The target is a DUF4440 domain-containing protein from Maricaulis, and the starting binder is a nanobody.

Target sequence: MHPGTLMNALTALTLTATPAMAQETAVEAILQADRDFAAMAAETGPGPAFEAYMDDVDGRLIRGTADALVGSAEIRGAFDAWPEGILLHWEPLEGFASEGGDFGVTWGLWSLHPDGDRASAPAGRGTYVTVWRQDEAGNWRGLLDMGTNDPSYRPEAPEADSQSAPEDD

Starting nanobody, with residues numbered sequentially along the chain: QVQLVESGGGLVQPGGSLRLSCVDSRSIYNYLFMNWYRQAPGKERELVAALSNSGKERYADSVKGRFTISRDNAKNTVYLQMRDLKPEDTAVYYCNLIDSETFLPGPWGQGTQVTVSS

This is the structural model for those sequences.
């Protein structure tokens, strides 16, 4: 007499690829792309990083009331006048993506450190938003990057006043 | 319209001194970086000195110890004090200020000529 086979129907719940899974995968990808973008900016300066990550043709950089810069070459050029060794730091806090998983948004906080040291008091800080689009090669590219300044923040640097220093003539 | 005016150039003997001024109609608190550049004939424009709005100073190696950048907020003026001038310092000097809100440089002015006689 064989003991009866356990008749419990274990229903294997099989998850197929769904729009929600594509969306979550895209969110993870754009958060990582944004971290990689910030890491490149820390290593090379912001000019080369923005050129590499912003879409070559349709990428837009927008700040304040200035006209948008359009395309990766023009965006790169905005940083040509910046001193070297500056750290423009940012970190995404959240990401959102389309159901199709080829378009999304990251946002977070930015800070700028003229001495290149993340621990130093920033010369400016605020929030940013980056819109991401996946290109035909499957790479994530910045379509629109917009930042704002924290209006309550002022750098602590005092006015330069050489009279306070001893003369060494 | 925003206007940057450089001044203070001139003809000077080697070893001499000049102080350049850059005046803007807006408060210099509106700027992230306040920079001096120079361009000699046939050469590319180069950064000479930079001052951040947080007070960090930077200098090209060729001018360290001889040039000092500073600002006077009450006069909306950025200065470049040049000492121990050398013939290789001969150039047109430009200031360019990076807006703290837009991160963009302003337009380039005409500059001020510095000539060090050799």

Every structure here, and every statement about better or worse binding, was computed by a structure prediction model; nothing was measured in a laboratory.

The first variant carried a single mutation in CDR1, N35V. Predicted binding was improved, and V35 was carried forward. N35 had hydrogen-bonded to the backbone of the target's A81, whereas V35 gave that up and rested against the target's P83. Elsewhere, the binder's Y37 gained a hydrogen bond to the backbone of W82, while R58 lost one to G85. Since this mutation stood alone, the gain is its own; a likely reason is that a small nonpolar side chain suits the nonpolar surface of P83 better than an amide does.

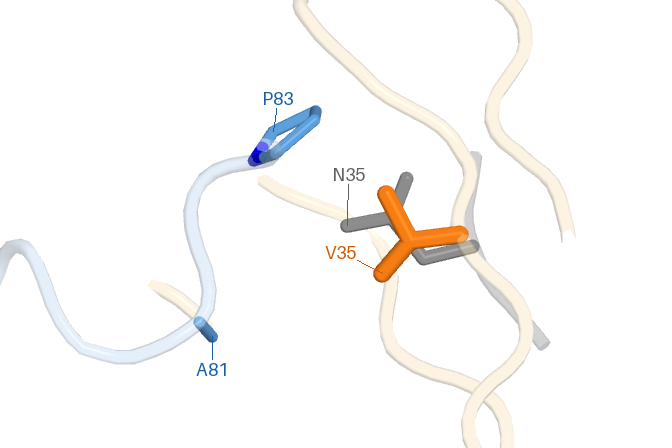
Close-up of N35V near the target's A81 and P83, with the old side chain in gray, the new one in orange and the target's residues in blue. Dashes in these pictures mark polar contacts in a single prediction; a bond that most other predictions lack is treated as absent in the text.

Next came three CDR2 mutations together: S52F, S54T and K56Y. The combination was predicted to be advantageous, and all three joined the incumbent. S52 had touched only the target's P114, while F52 reached I86 as well. T54 stayed against A123, as S54 had, and Y56 kept the old lysine's contacts with P114 and D115. The modelled docking also moved a little, bringing the binder's N53 against P155. Larger aromatic surface beside proline and isoleucine probably helped, though the three mutations can't be ranked against each other.

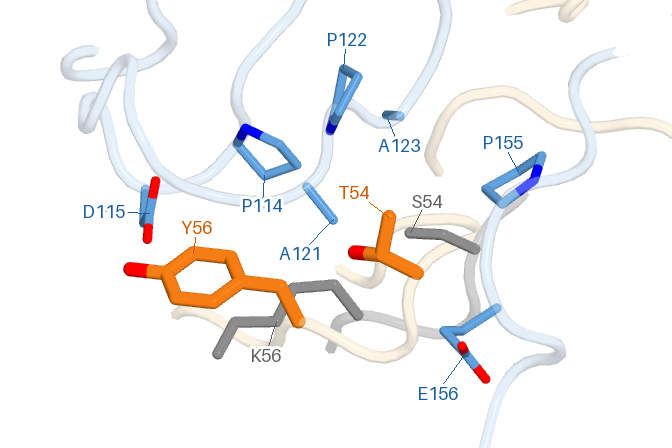
Close-up of S54T and K56Y, with the target's P114, D115, A121, P122, A123, P155 and E156.

Another variant changed three neighbours in CDR3: F103N, L104G and P105L. Predicted binding was reduced, and the incumbent stayed. F103 had been in contact with the target's R63, W82, W110 and L112; N103 kept only R63. L104 had made light contact with A66, L69 and A78, and G104 made none that lasted, while L105 settled against A81. The plausible cost is the loss of a large nonpolar side chain between two tryptophans, but the mutations weren't separated.

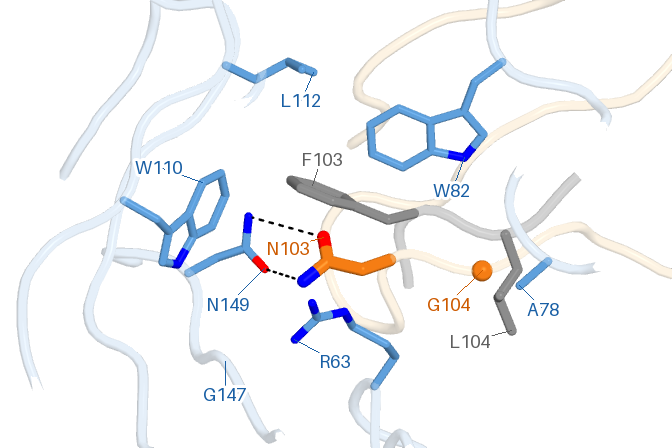
Close-up of F103N and L104G, with the target's R63, A78, W82, W110, L112, G147 and N149.

V35N and F103G were then paired, the first undoing the earlier change at position 35. Predicted binding was reduced again, so neither was kept. N35 recovered its hydrogen bond to the backbone of A81 but left P83. G103 retained a hydrogen bond from its own backbone to W82, yet had no side chain to cover R63, W82, W110 or L112. Both changes removed nonpolar contact, which fits the result, though their shares are unknown.

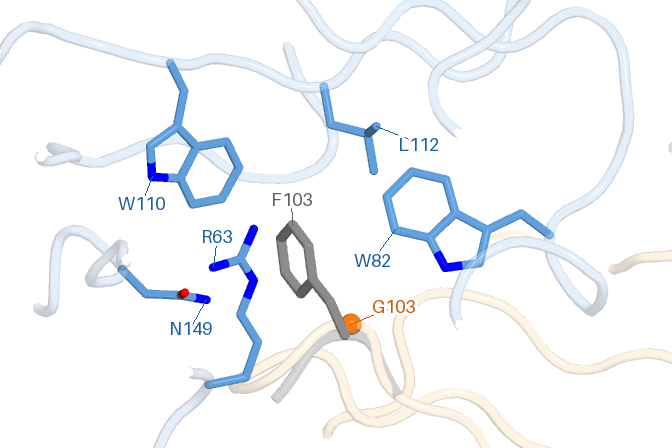
Close-up of F103G, with the target's R63, W82, W110, L112 and N149.

Y29S, in CDR1, was tested alone. Predicted binding was unchanged, and the incumbent kept Y29. Neither the tyrosine nor the serine made a lasting contact with the target, so a neutral outcome is what one would expect from a position outside the interface.

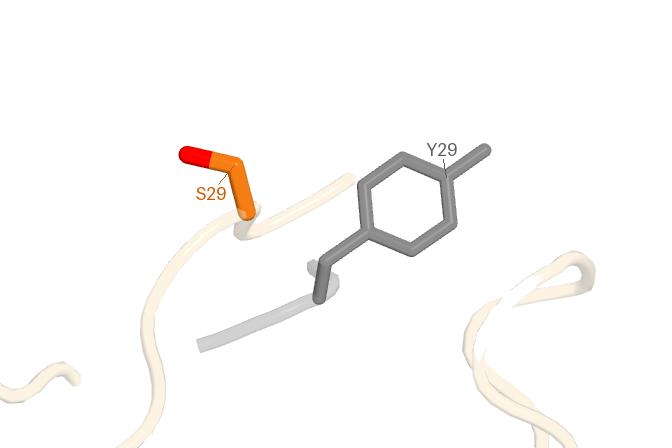
Close-up of Y29S, with no target residue close enough to be drawn.

Two more CDR3 mutations, I98P and F103L, arrived together. The pair was predicted to be damaging and was dropped. I98 had only brushed the target's A81 and W82, and P98 lost even that. L103 still met W82, and its backbone hydrogen-bonded there, but contact with R63, W110 and L112 was gone. Leucine is nonpolar but lacks phenylalanine's flat aromatic ring, which may be part of the cost; the proline can't be ruled out as the cause.

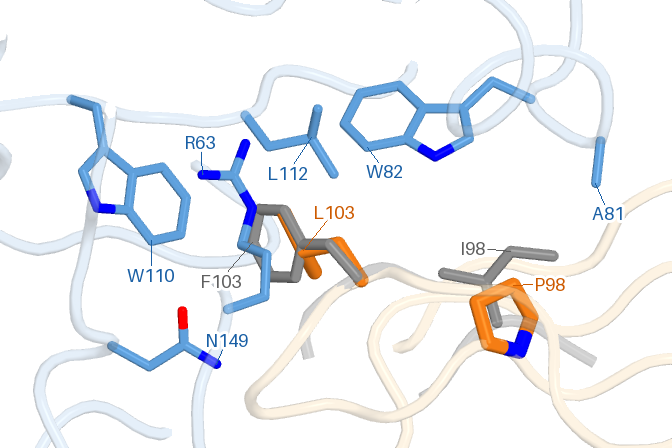
Close-up of F103L and I98P, with the target's R63, A81, W82, W110, L112 and N149.

In CDR2, A50L, G55E and R58G were combined. Predicted binding was greatly reduced, and the incumbent stood. L50 made firmer contact with P83 than A50 had, and E55 only grazed A157. R58, however, had hydrogen-bonded to the backbones of E84 and P114 and lain against G85, while G58 merely came near Q163. The docking moved too. Losing a long, positively charged side chain beside these polar groups is a reasonable suspect, though not an isolated one.

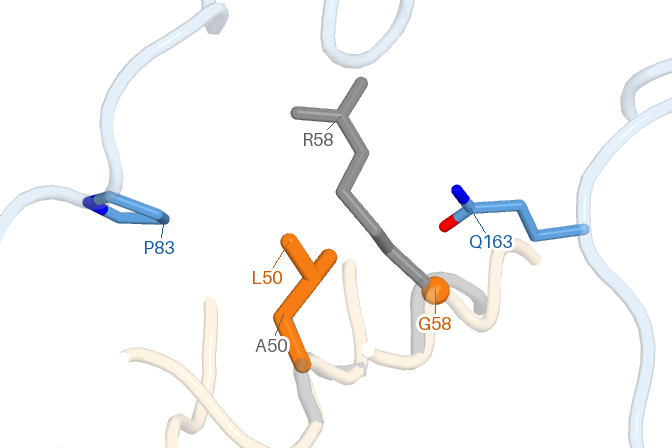
Close-up of R58G and A50L, with the old binder laid onto the new pose and the target's P83 and Q163 drawn.

The following variant joined F33D in CDR1 to F52W in CDR2. This was predicted to be severely damaging, and neither mutation was adopted. F33 had sat against the target's W82, P83 and I86; D33 kept only a light touch on P83. W52 actually gained contacts, reaching L112 and A123 in addition to I86 and P114, so contact count at position 52 doesn't account for the drop. A negative charge placed against a nonpolar patch is the likelier problem.

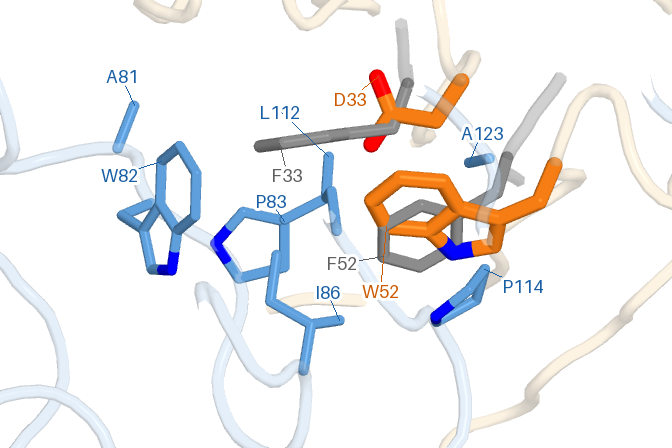
Close-up of F52W and F33D, with the target's A81, W82, P83, I86, L112, P114 and A123.

Y56N and L104F formed the next pair, one in CDR2 and one in CDR3. Predicted binding was unchanged, so the incumbent kept Y56 and L104. N56 had much weaker contact with P114 and D115 than the tyrosine, while F104 made firmer contact with L61, A66, L69 and A78 than the leucine. A small loss and a small gain may have cancelled out, but the pairing can't confirm that.

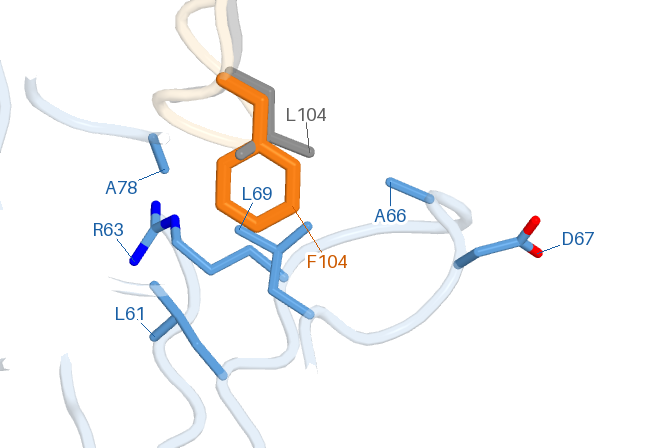
Close-up of L104F, with the target's L61, R63, A66, D67, L69 and A78.

L32M, a lone CDR1 mutation, followed. It was predicted to be tolerated, without any benefit, and L32 remained. M32 held the leucine's contacts with L112 and A123 and added G124. Swapping one flexible nonpolar side chain for another of similar size would be expected to change little.

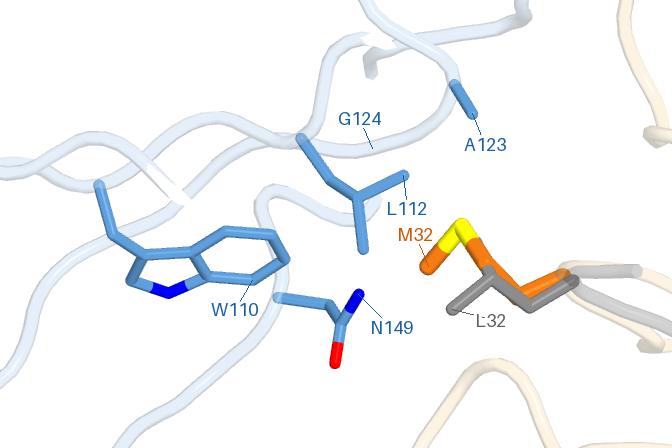
Close-up of L32M, with the target's W110, L112, A123, G124 and N149.

N53Y in CDR2 was then combined with T102Q in CDR3. Predicted binding fell sharply, and both were discarded. Y53 preserved the hydrogen bond to the backbone of A123 but exchanged P155 for G124, and Q102 still touched R63. As the docking moved, the binder's L32 left A123 and the backbone of S100 lost its hydrogen bond to N149. Those losses point in the right direction, but the contacts don't really explain so large a fall.

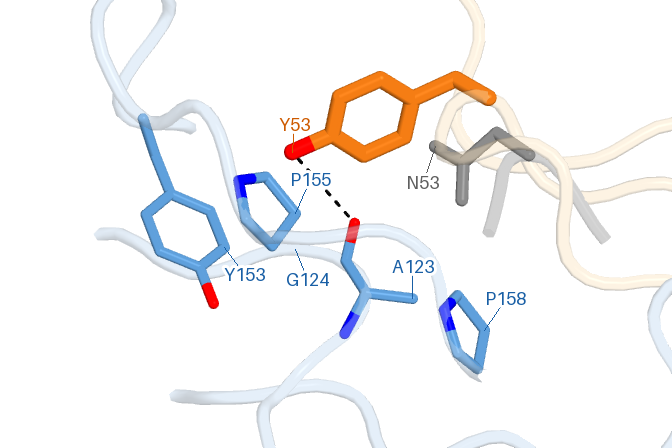
Close-up of N53Y, with the target's A123, G124, Y153, P155 and P158.

R58K in CDR2 was paired with F103M in CDR3. Predicted binding was improved, and K58 and M103 entered the incumbent. K58 kept a hydrogen bond to the backbone of E84 and met P83, but lost the arginine's links to P114 and G85. M103 stayed on W82 and W110 while giving up R63 and L112. The contact list got shorter, so it doesn't explain the gain; what can be said is that the positive charge and a sizeable nonpolar side chain were both preserved.

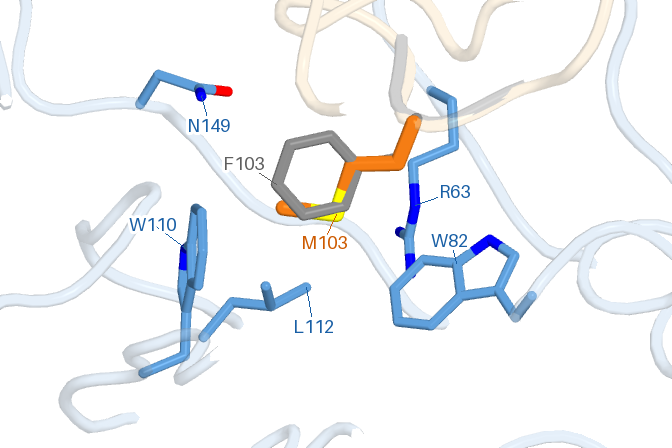
Close-up of F103M, with the target's R63, W82, W110, L112 and N149.

Two positions untouched by the target, E57 in CDR2 and G106 in CDR3, were changed as E57K and G106T. Predicted binding was unchanged, and the incumbent carried on without them. K57 came only loosely near the target's D161, and T106 made no lasting contact. The lysine's charge is opposite to that of D161, but this loose approach evidently counted for little in the prediction.

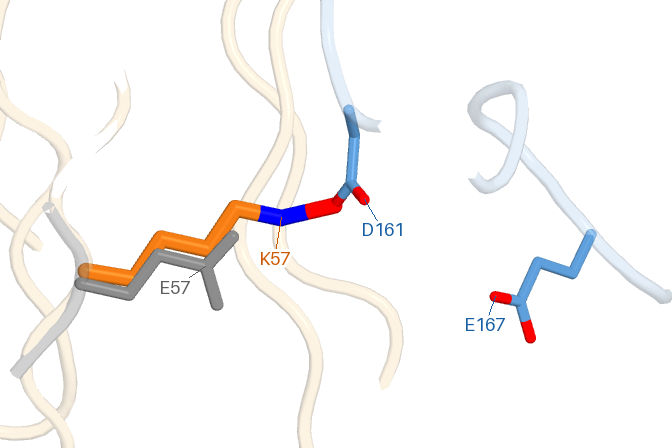
Close-up of E57K, with the target's D161 and E167.

The same two mutations returned with two more from CDR3, making E57K, I98L, L104D and G106T. This time predicted binding was improved, and all four were carried forward. K57 now formed a salt bridge with D161, L98 settled on W82, and D104 hydrogen-bonded to T65 and to the backbones of G64, T65 and A66. Because E57K and G106T had been neutral by themselves, the gain needed I98L, L104D or both. A small, charged side chain suits that polar stretch of backbone, which makes L104D a good candidate.

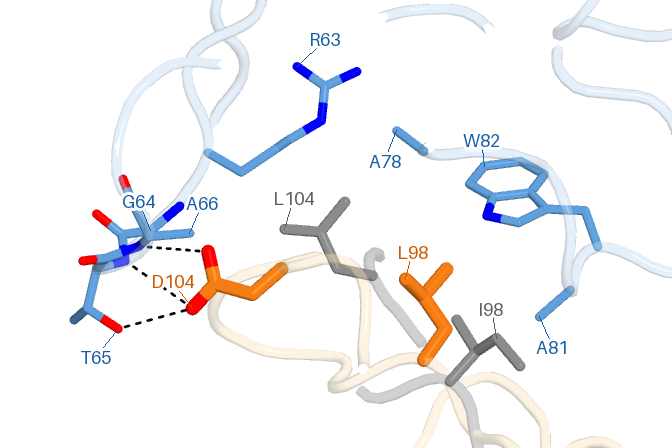
Close-up of L104D and I98L, with the target's R63, G64, T65, A66, A78, A81 and W82.

F52A and D104L came next, both at positions altered earlier. Predicted binding was reduced, and F52 and D104 stayed. A52 held on to P114 but lost P83 and I86. L104 traded the hydrogen bonds to G64, T65 and A66 for nonpolar contact with R63, A78 and F79. One mutation removed aromatic bulk and the other removed polarity; either could have hurt.

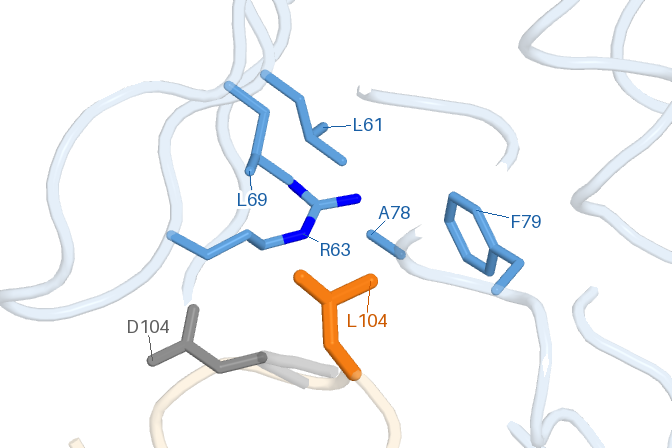
Close-up of D104L, with the old binder laid onto the new pose and the target's L61, R63, L69, A78 and F79 drawn.

A four-part variant combined F33Y, N53S, N96S and M103V. It was predicted to be severely damaging, and the incumbent was retained. The model no longer settled on a reliable placement for the binder, so new contacts can't be read. In the incumbent, F33 met A81, W82 and P83, N53 held A123 and P155, N96 touched A81, and M103 covered W82 and W110. All four side chains were therefore in use, and three became smaller, but no single culprit can be named.

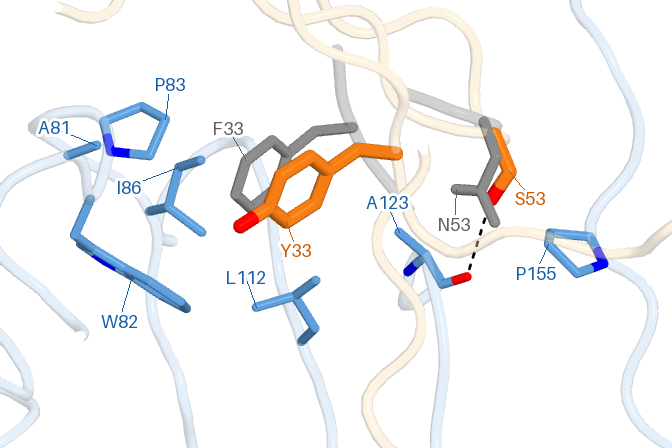
Close-up of F33Y and N53S, with the target's A81, W82, P83, I86, L112, A123 and P155.

F33I, S100A, T102E and D104Q made up another foursome. Predicted binding was greatly reduced, and none was kept. I33 still met P83 but swapped A81 and W82 for L112. The backbone hydrogen bonds from position 100 to N149 and from position 102 to G64 disappeared, and Q104 made only loose contacts where D104 had hydrogen-bonded to G64, T65 and A66. Glutamine is polar but larger and uncharged, so it may be a poor stand-in for aspartate, although three other changes came with it.

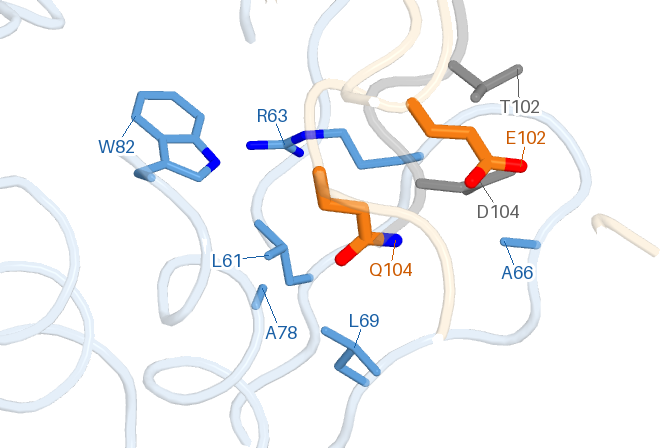
Close-up of D104Q and T102E, with the old binder laid onto the new pose and the target's L61, R63, A66, L69, A78 and W82 drawn.

The next variant brought together F52N, S100F, D104N and P105G. Predicted binding was again far lower, leaving the incumbent in place. The binder's placement was once more unreliable, so only the earlier contacts are informative: F52 on P83, I86 and P114, the backbone of S100 bonded to N149, D104 bonded to the 64–66 stretch, and P105 against A78. Replacing F52 with a polar side chain and removing D104's charge are both plausible contributors.

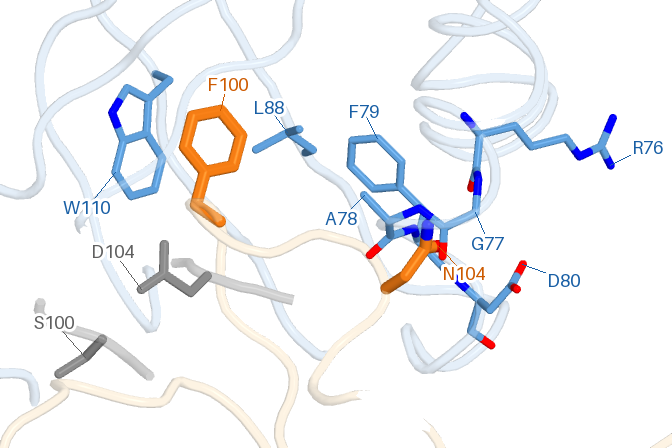
Close-up of D104N and S100F, with the variant laid onto the earlier design's pose and the target's R76, G77, A78, F79, D80, L88 and W110 drawn.

The best design overall was therefore the variant that added E57K, I98L, L104D and G106T. It also carries N35V, S52F, S54T, K56Y, R58K and F103M, and its predicted binding is much improved over the start.

Final nanobody: QVQLVESGGGLVQPGGSLRLSCVDSRSIYNYLFMVWYRQAPGKERELVAALFNTGYKKYADSVKGRFTISRDNAKNTVYLQMRDLKPEDTAVYYCNLLDSETMDPTPWGQGTQVTVSS

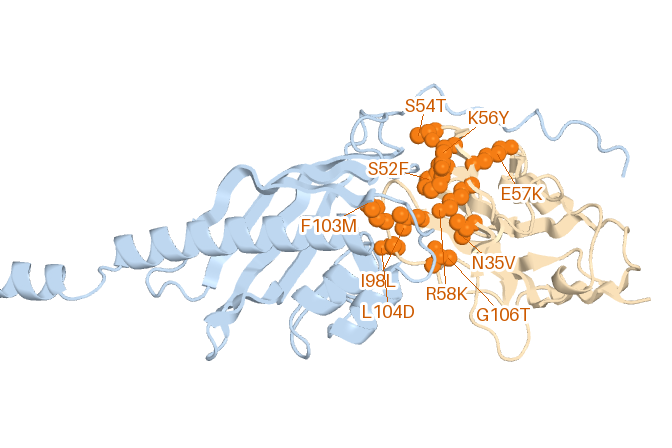
The whole final complex, with the target in pale blue, the binder in pale orange and the side chains that differ from the start as orange spheres.

Taken together, the predictions favor a binder that puts nonpolar surface against the target's A81, W82, P83, I86, W110, L112 and P114, and polar groups at its edges. The clearest lesson is at position 35, where a small nonpolar valine beat asparagine on its own. Phenylalanine is favored at 33 and 52: aspartate, tyrosine and isoleucine at 33, and tryptophan, alanine and asparagine at 52, all appeared in losing variants, though always with other mutations. Position 103 seems to want a large nonpolar side chain; methionine was in a winning pair, while glycine, asparagine, leucine and valine were in losing groups.

At the edges, aspartate is favored at 104, facing G64, T65 and A66, with leucine, glutamine and asparagine each part of a decline from it. A positive charge is favored at 58, near the backbone of E84. Lysine at 57 can pair with D161, but showed no benefit without the CDR3 changes. N53, S100 and T102 are best left alone, since every variant that altered them lost ground, again in company. Positions 29 and 32 are more forgiving: Y29S and L32M were each tolerated alone. What to avoid, on these predictions, is charge against the tryptophan and proline patch, loss of bulk at 52 or 103, and loss of the hydrogen bonds around G64 to A66.